Mutating a nanobody against a Chloriridovirus SPX domain-containing protein

The starting design was a nanobody of 113 residues that had no reliable position on its target, an SPX domain-containing protein from Chloriridovirus. All structures and outcomes described here were computed, with effects on binding inferred from models of the complex rather than measured.

Target sequence: MNNSSYKKDSLFFTYSLNPNFIEENELESKLDMLYHKYEQLQLLYYSMYIESFSNLDLSDRSITYIHLYNNFKCVCRLLNQIKNLVNTNQKTPMLGVNEIKLLIGYSDIKNFLDKNDLYPIIESNYS

Starting nanobody: EVQLVESGGGVVQPGGSLRLSCVASRIIPRLELVAWYRQTPGNQRDWLATIALDDLKMYADSVKGRFTVSRDNAKNTVYLQMNSLRPEDTALYYCRDLKNKYWGQGTLVTVSS

The two are predicted to dock like this:
Amino acid sequence: MNNSSYKKDSLFFTYSLNPNFIEENELESKLDMLYHKYEQLQLLYYSMYIESFSNLDLSDRSITYIHLYNNFKCVCRLLNQIKNLVNTNQKTPMLGVNEIKLLIGYSDIKNFLDKNDLYPIIESNYS
Amino acid sequence: EVQLVESGGGVVQPGGSLRLSCVASRIIPRLELVAWYRQTPGNQRDWLATIALDDLKMYADSVKGRFTVSRDNAKNTVYLQMNSLRPEDTALYYCRDLKNKYWGQGTLVTVSS
């Protein structure tokens, strides 16, 4: 039984552009390259998940494959939200802490966000 | 029009090597995610290996260490290098574009003493 049910609030985050942001010419191109990489990973692990039901070499790994597929699917969705931010200057939808941790858990994504001063801002600051 | 063409199959002795090629037509301007399969009569196709655009590679345990997948993006081609071939590797070998879901027509590999 979990006695930690007294959580006060869940933290939510958004990405938005700084008013002084100066867009680099290759920003969208770099973001498209990141998106394509993680889209391929998503498709790879979905294909491995499907194969795990008919291939004895893979049958004991199906849970790992679907977990990785779901993670990369989420990364692709988040990168697309960052792309929409860059293209439209509209802040992203609200993101939970686990989505932020997932996104910055990949070093190439974290480095891209850091280089372009794209940091999550706590939504509770906008009350 | 045929979208994927496998080639390089043939007859080899046990312990020999072959390199298979999977070439995309211009309807597929860039192969991104490609898998190799093989099939013997009366059986389902068995997955062997997959290669993504950034050289991410995965192999079935039955071929790991003997088979290597690679790509040449300038030629829009994916390769399967098969070493230390055994009679049980005798099969019809297929490539598949996993993104666009195209199959090739297959190339036959026969390993016999």
């Amino acid at each position: 039984m979990n006695n930690s049910s007294y959580k006060k609030d869940s933290l939510f985050f958004t990405y938005s552009l700084n008013p002084n942001f100066i867009e680099e010419n290759e920003l969208e191109s770099k973001l498209d390259m990141l998106y394509h990489k993680y889209e391929q990973l998503q498709l790879l692990y979905y294909s491995m998940y499907i194969e795990s039901f008919s291939n004895l070499d893979l049958s004991d790994r199906s849970i790992t494959y679907i977990h990785l597929y779901n993670n990369f699917k989420c990364v692709c969705r988040l990168l697309n939200q960052i792309k929409n931010l860059v293209n439209t200057n509209q802040k992203t939808p609200m993101l939970g802490v686990n989505e932020i941790k997932l996104l910055i858990g990949y070093s190439d994504i974290k480095n891209f966000l850091d280089k372009n001063d794209l940091y999550p801002i706590i939504e509770s600051n906008y009350s | 029009e045929v979208q994927l063409v496998e080639s390089g199959g043939g007859v080899v002795q046990p312990g020999g090597s072959l390199r298979l090629s999977c070439v995309a037509s211009r309807i597929i301007p860039r192969l991104e995610l490609v898998a190799w399969y093989r099939q013997t009569p009366g059986n389902q196709r068995d997955w062997l290996a997959t290669i993504a655009l950034d050289d991410l590679k995965m192999y079935a345990d039955s071929v790991k260490g003997r088979f290597t997948v690679s790509r040449d993006n300038a030629k829009n081609t994916v390769y399967l290098q098969m070493n230390s071939l055994r009679p049980e590797d005798t099969a019809l070998y297929y490539c598949r574009d996993l993104k666009n879901k195209y199959w090739g027509q297959g190339t036959l590999v026969t390993v016999s003493s």

Residues are numbered sequentially along each chain, not by an antibody scheme. Every mutation was in the binder, and each round was built on, and compared with, the best design so far.

Round 1 combined L33G in CDR1 with L56S in CDR2. With the binder unplaced, neither leucine had a known partner. Predicted affinity was lower. The variant also lacked a dependable pose, so contacts could not explain the loss.

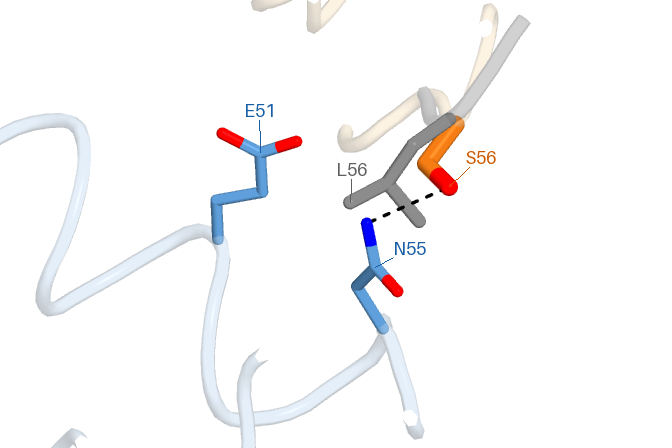
L56S near target Glu51 and Asn55, with the old binder laid onto the new pose, the old side chain gray, the new one orange and target residues blue. These views use one predicted model apiece and draw its polar contacts as dashes; the discussion ignores those that don't recur across predictions.

Round 2 tried A52L, enlarging a CDR2 alanine that had no assignable contacts. The calculation disfavored it. The extra hydrophobic surface did not settle this version of the binder onto any site.

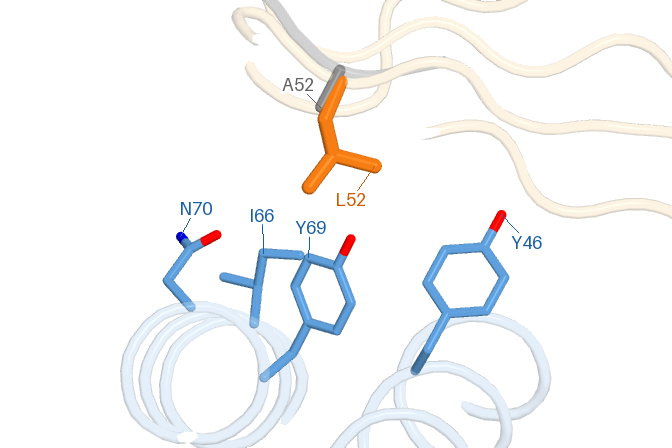
A52L with target Tyr46, Ile66, Tyr69 and Asn70, the old binder laid onto the new pose.

Round 3 paired L33W with L53G, exchanging two leucines of unknown contacts for the largest and smallest amino acids. The variant was expected to be a weaker binder. Its placement stayed uncertain, and neither mutation could be blamed individually.

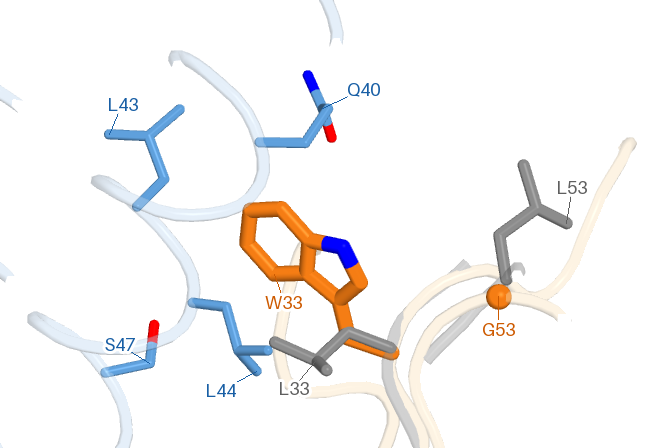
L33W + L53G with target Gln40, Leu43, Leu44 and Ser47, the old binder laid onto the new pose.

In round 4, L33D put a negative charge in place of the binder's Leu33, still without a defined partner. This was predicted to impair binding. No trustworthy pose emerged, although three unfavorable variants lacking Leu33 hinted that this leucine was useful.

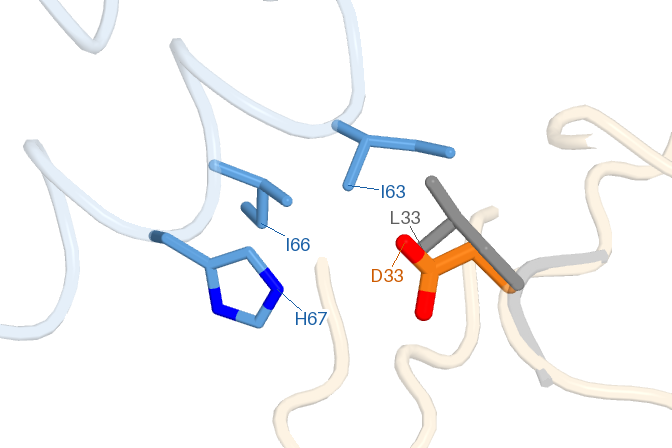
L33D with target Ile63, Ile66 and His67, the old binder laid onto the new pose.

Round 5 joined A52L to L98M in CDR3, neither original residue having established contacts. The modelled interface deteriorated, and the binder remained unplaced. Adding a flexible methionine had not rescued A52L in this background.

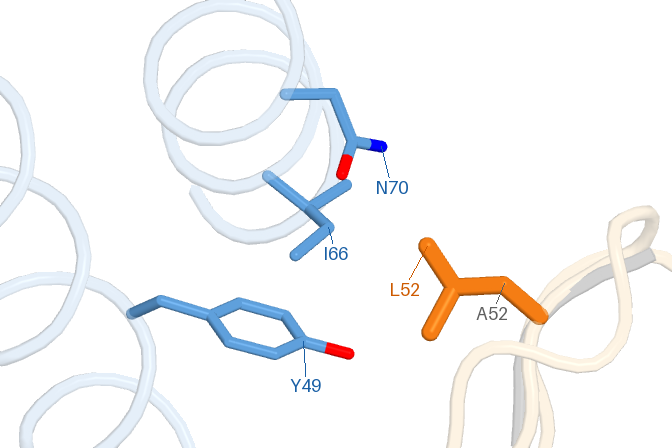
A52L with target Tyr49, Ile66 and Asn70, the old binder laid onto the new pose.

Round 6 tested E32M + L53P, removing a charge from CDR1 and restricting the CDR2 backbone at positions with no known partners. Predicted affinity was essentially unchanged, and there was still no firm pose to interpret. The starting design remained the best so far.

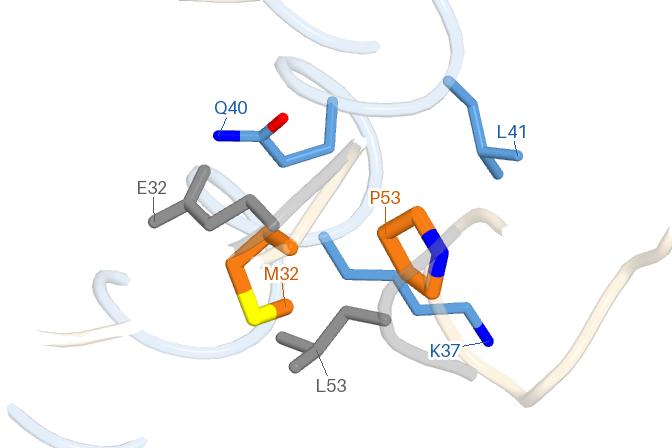
E32M + L53P with target Lys37, Gln40 and Leu41, the old binder laid onto the new pose.

Round 7 made L31I + L56N, replacing two more leucines whose contacts were undefined. The modelled interface improved, and both mutations were carried forward. The binder now had a discernible position against a helical stretch of the target. Its Ile31 made no consistent contact, while its Asn56 grazed target Leu41 and Leu44. Such light contact hardly explained the gain; either mutation might have acted by changing the shape of its loop.

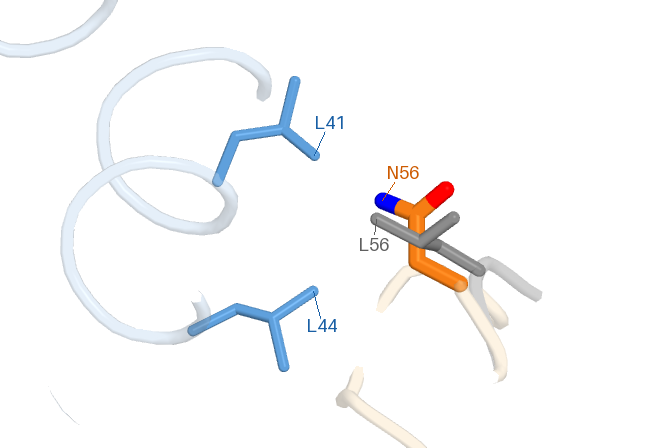
L56N with target Leu41 and Leu44.

Round 8 removed a hydroxyl group with Y59F. The binder's Tyr59, in CDR2, had formed a backbone hydrogen bond with target Arg61. The calculation showed no real preference, so tyrosine stayed. Phe59 only brushed that arginine, but the hydroxyl appeared dispensable, as might be expected when the contact had been through the backbone.

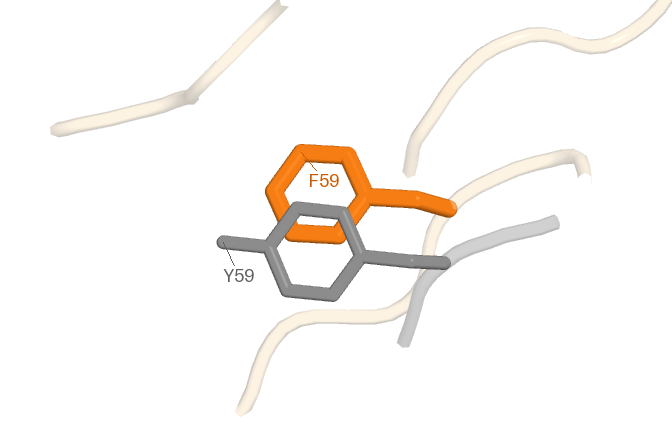
Position 59 in Y59F, with no target residue close enough to be drawn.

In round 9, A52F placed an aromatic ring where the binder's Ala52 had made no regular contact with the target. Predicted affinity was far lower, and the binder lost its defined position. A broad, rigid ring was probably a poor fit for the space available there.

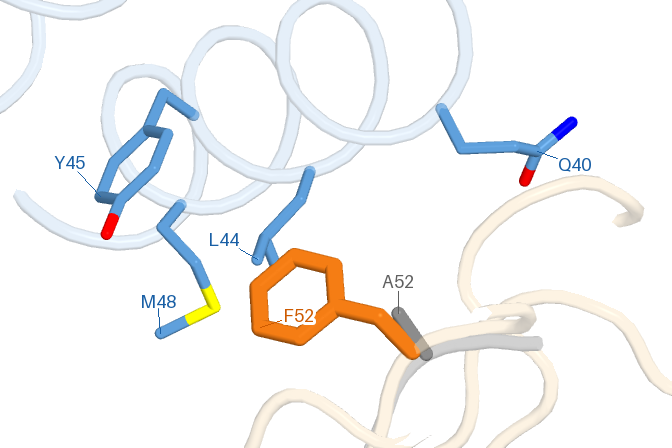
A52F with target Gln40, Leu44, Tyr45 and Met48, the variant laid onto the earlier design's pose.

Round 10 introduced N100H at a CDR3 asparagine that did not consistently reach the target. The variant was expected to bind about as well, and was not kept. His100 found no lasting partner either. Elsewhere, binder Glu32 gained a hydrogen bond to target Gln40 while binder Leu53 stopped packing against it, changes that may have offset each other.

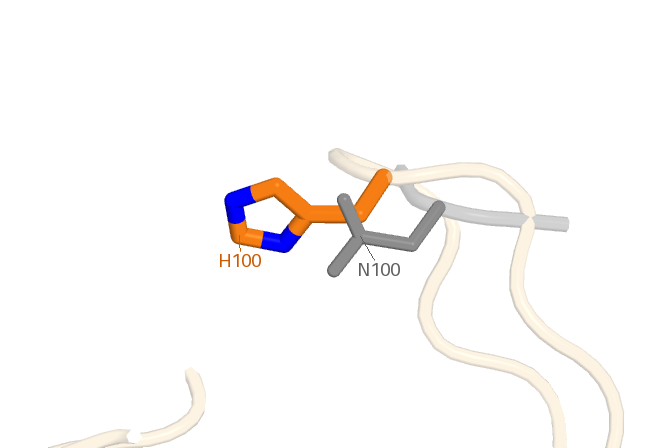
Position 100 in N100H, with no target residue close enough to be drawn.

Round 11 changed two CDR2 residues with T50I + L53S. Thr50 had rested against target Met48, and Leu53 against target Gln40. The pair was strongly disfavored by the calculation, and no reliable pose survived. The larger isoleucine might have crowded the methionine, or serine might have been too short to reach the glutamine, but the two effects could not be separated.

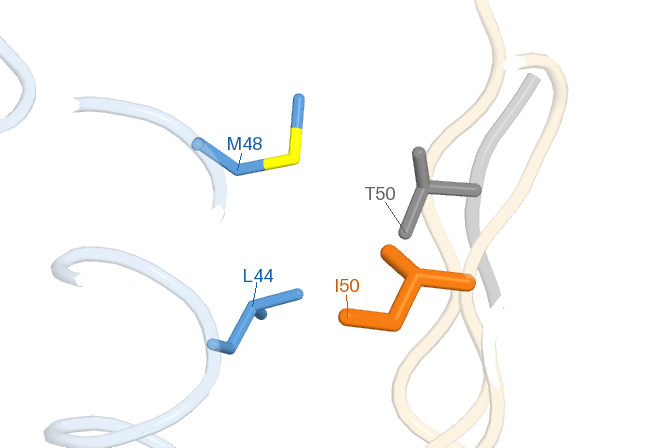
T50I with target Leu44 and Met48.

Round 12 tried L33F + L53N. The binder's Leu33 had packed against target Leu43 and Leu44, and its Leu53 against Gln40. This variant was expected to be a much weaker binder, and could no longer be placed with confidence. A phenyl ring might have disrupted the close fit among three leucines, though this round alone could not clear the asparagine.

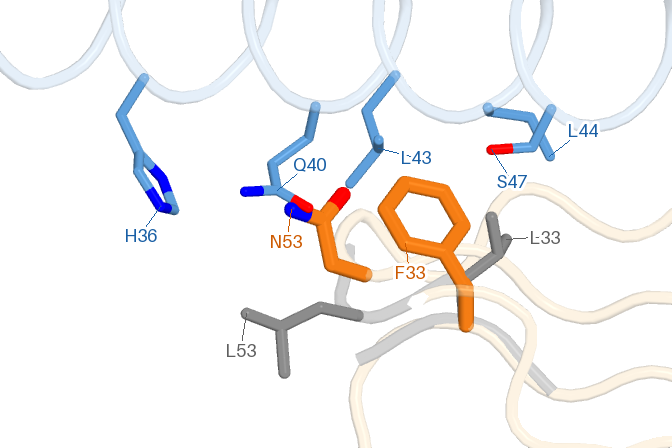
L33F + L53N with target His36, Gln40, Leu43, Leu44 and Ser47, the variant laid onto the earlier design's pose.

Round 13 combined N56Q with Y59N, altering the binder's light contact with target Leu41 and Leu44 and the residue whose backbone bonded to target Arg61. The modelled interface deteriorated sharply, leaving the pose unresolved. Either the longer amide at 56 or the missing ring at 59 could have been responsible.

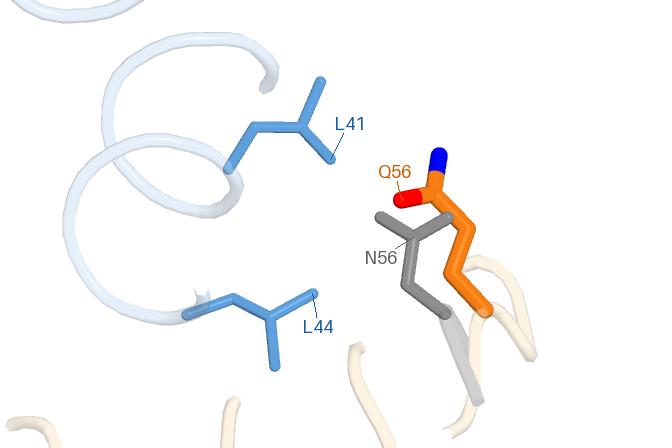
N56Q with target Leu41 and Leu44.

In round 14 the mutations were L53A + N56M, at residues that had respectively leaned on target Gln40 and skimmed target Leu41 and Leu44. They were predicted to impair binding severely, and the binder's placement became uncertain. Methionine might seem a natural partner for leucines, but it brought no evident benefit when paired with an alanine that offered the glutamine little.

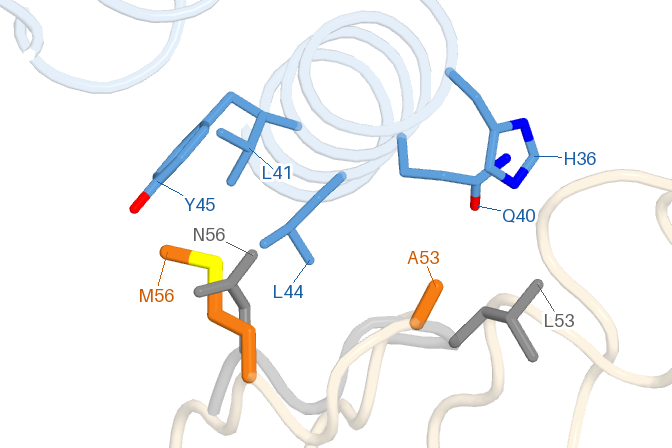
L53A + N56M with target His36, Gln40, Leu41, Leu44 and Tyr45.

Round 15 made Y59S alone, shrinking the residue that bonded through its backbone to target Arg61. Predicted affinity fell steeply, and the defined pose disappeared. Since phenylalanine had been tolerated while the serine and asparagine variants fared badly, the aromatic ring seemed to matter. It may have braced the nanobody itself, holding that backbone in position.

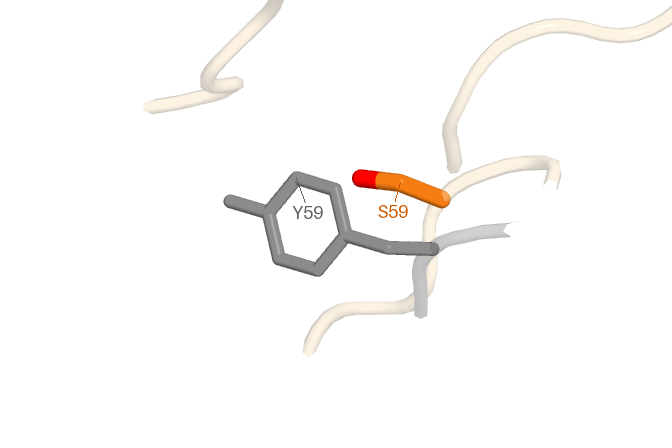
Position 59 in Y59S, with no target residue close enough to be drawn.

Round 16 tested L53N by itself, at the leucine that packed against target Gln40. The calculation favored it, and it joined the best design so far. Asn53 formed a hydrogen bond with the glutamine, although binder Ala60 lost its contact with target Asp57. An amide plausibly suited this polar neighbor better than a hydrocarbon did. The result also pointed to L33F, alone or in combination, as the trouble in round 12.

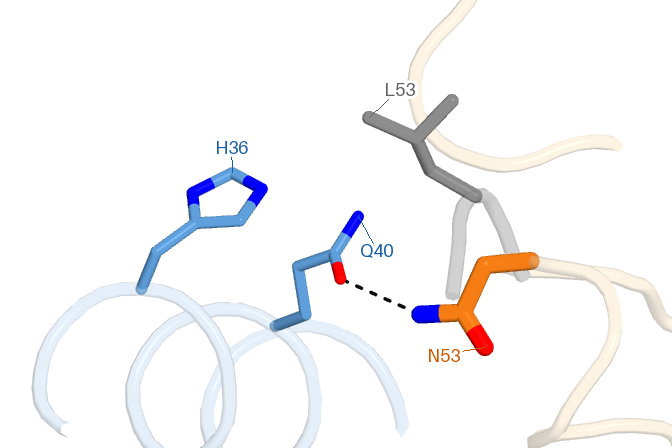
L53N with target His36 and Gln40.

Round 17 brought A52L + D54E into CDR2. By then the binder's Ala52 just reached target Gln40, while its Asp54 had no persistent partner. The variant was expected to be a much stronger binder, and both mutations were kept. Leu52 packed against target Gln40, Leu41 and Leu44, whereas Glu54 made no stable contact. Binder Ala60 returned to target Asp57, and the hydrogen bond from Asn53 was lost.

The contacts suggested that leucine filled a largely hydrophobic space that phenylalanine had fitted poorly, although a contribution from D54E could not be excluded. A52L had been disfavored in rounds 2 and 5, so any benefit apparently depended on the accompanying mutations, perhaps because the binder first needed a settled position.

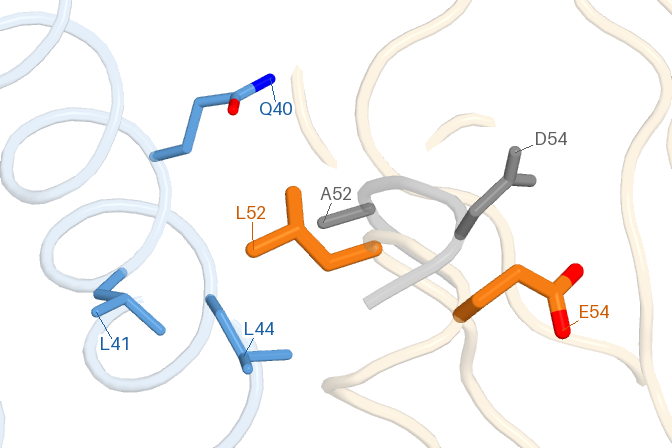
A52L + D54E with target Gln40, Leu41 and Leu44.

Round 18 examined K99F, at a CDR3 lysine that lay against target Leu43. Predicted affinity was lower, and lysine was retained. Phe99 packed against the same leucine, so the contacts did not explain the difference. Lysine's flexible hydrocarbon stem may already have served, with its charged tip free to face solvent.

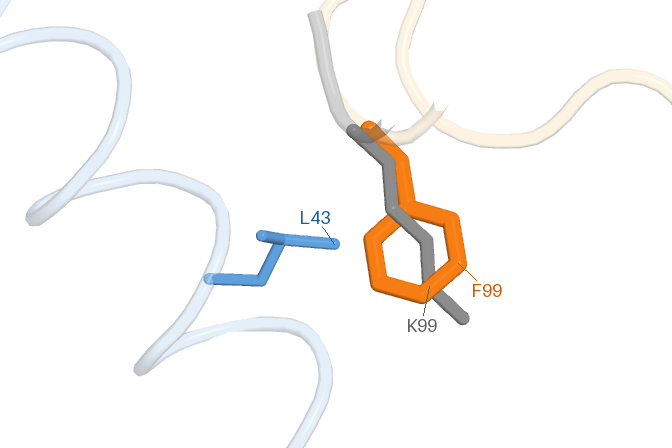
K99F with target Leu43.

The best design overall was the one from round 17, carrying L31I + A52L + L53N + D54E + L56N. It was expected to be a far stronger binder than the starting nanobody, though its modelled interface was only moderately certain.

Final nanobody: EVQLVESGGGVVQPGGSLRLSCVASRIIPRIELVAWYRQTPGNQRDWLATILNEDNKMYADSVKGRFTVSRDNAKNTVYLQMNSLRPEDTALYYCRDLKNKYWGQGTLVTVSS

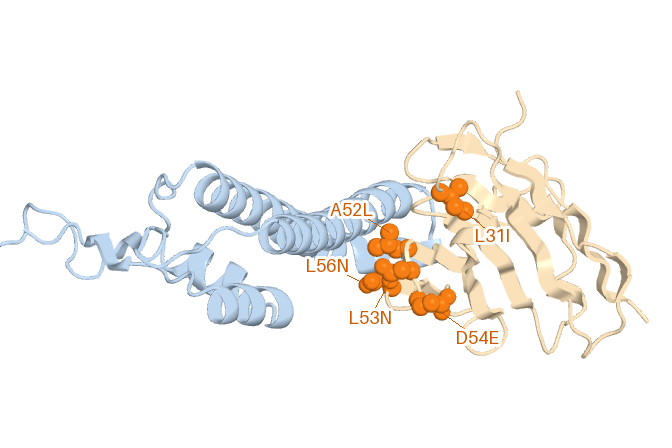
The whole final complex, with the target pale blue, the binder pale orange and side chains that differ from the start as orange spheres.

The predictions favored a binder that covered the target's hydrophobic helical surface around Leu41, Leu43, Leu44 and Met48 with medium-sized side chains. Binder Leu33 met Leu43 and Leu44, and binder Leu52 met Gln40, Leu41 and Leu44. Binder Thr50 rested on Met48, Asn56 on Leu44 and Lys99 on Leu43. Three further binder residues extended the packing: Met58 against target Leu44, Tyr45, Met48 and Tyr65, framework Trp47 against target Met48, Asn55 and Leu58, and Leu98 against target Ser47.

Polar contacts bordered this patch. Target Glu51 took a hydrogen bond from binder Tyr37 and a salt bridge from binder Arg96. Target Arg61 paired with the binder's Asp61 and the backbone of its Tyr59, but also lay near the like charge of binder Lys64. These polar side chains, like Trp47 and Met58, were never mutated, so their roles rested on the model alone.

For further designs, the predictions favor leucine at binder position 33, an aromatic ring at 59, and leucine at 52 in the company of Ile31, Asn53, Glu54 and Asn56. They argue against phenylalanine at 52 or 99, probably also at 33, and against a small polar residue at 59. Thr50 and Asn56 are sensible to keep, although their replacements were tested only in pairs. On this hydrophobic surface, a well-fitted aliphatic side chain was generally predicted to serve better than added aromatic bulk.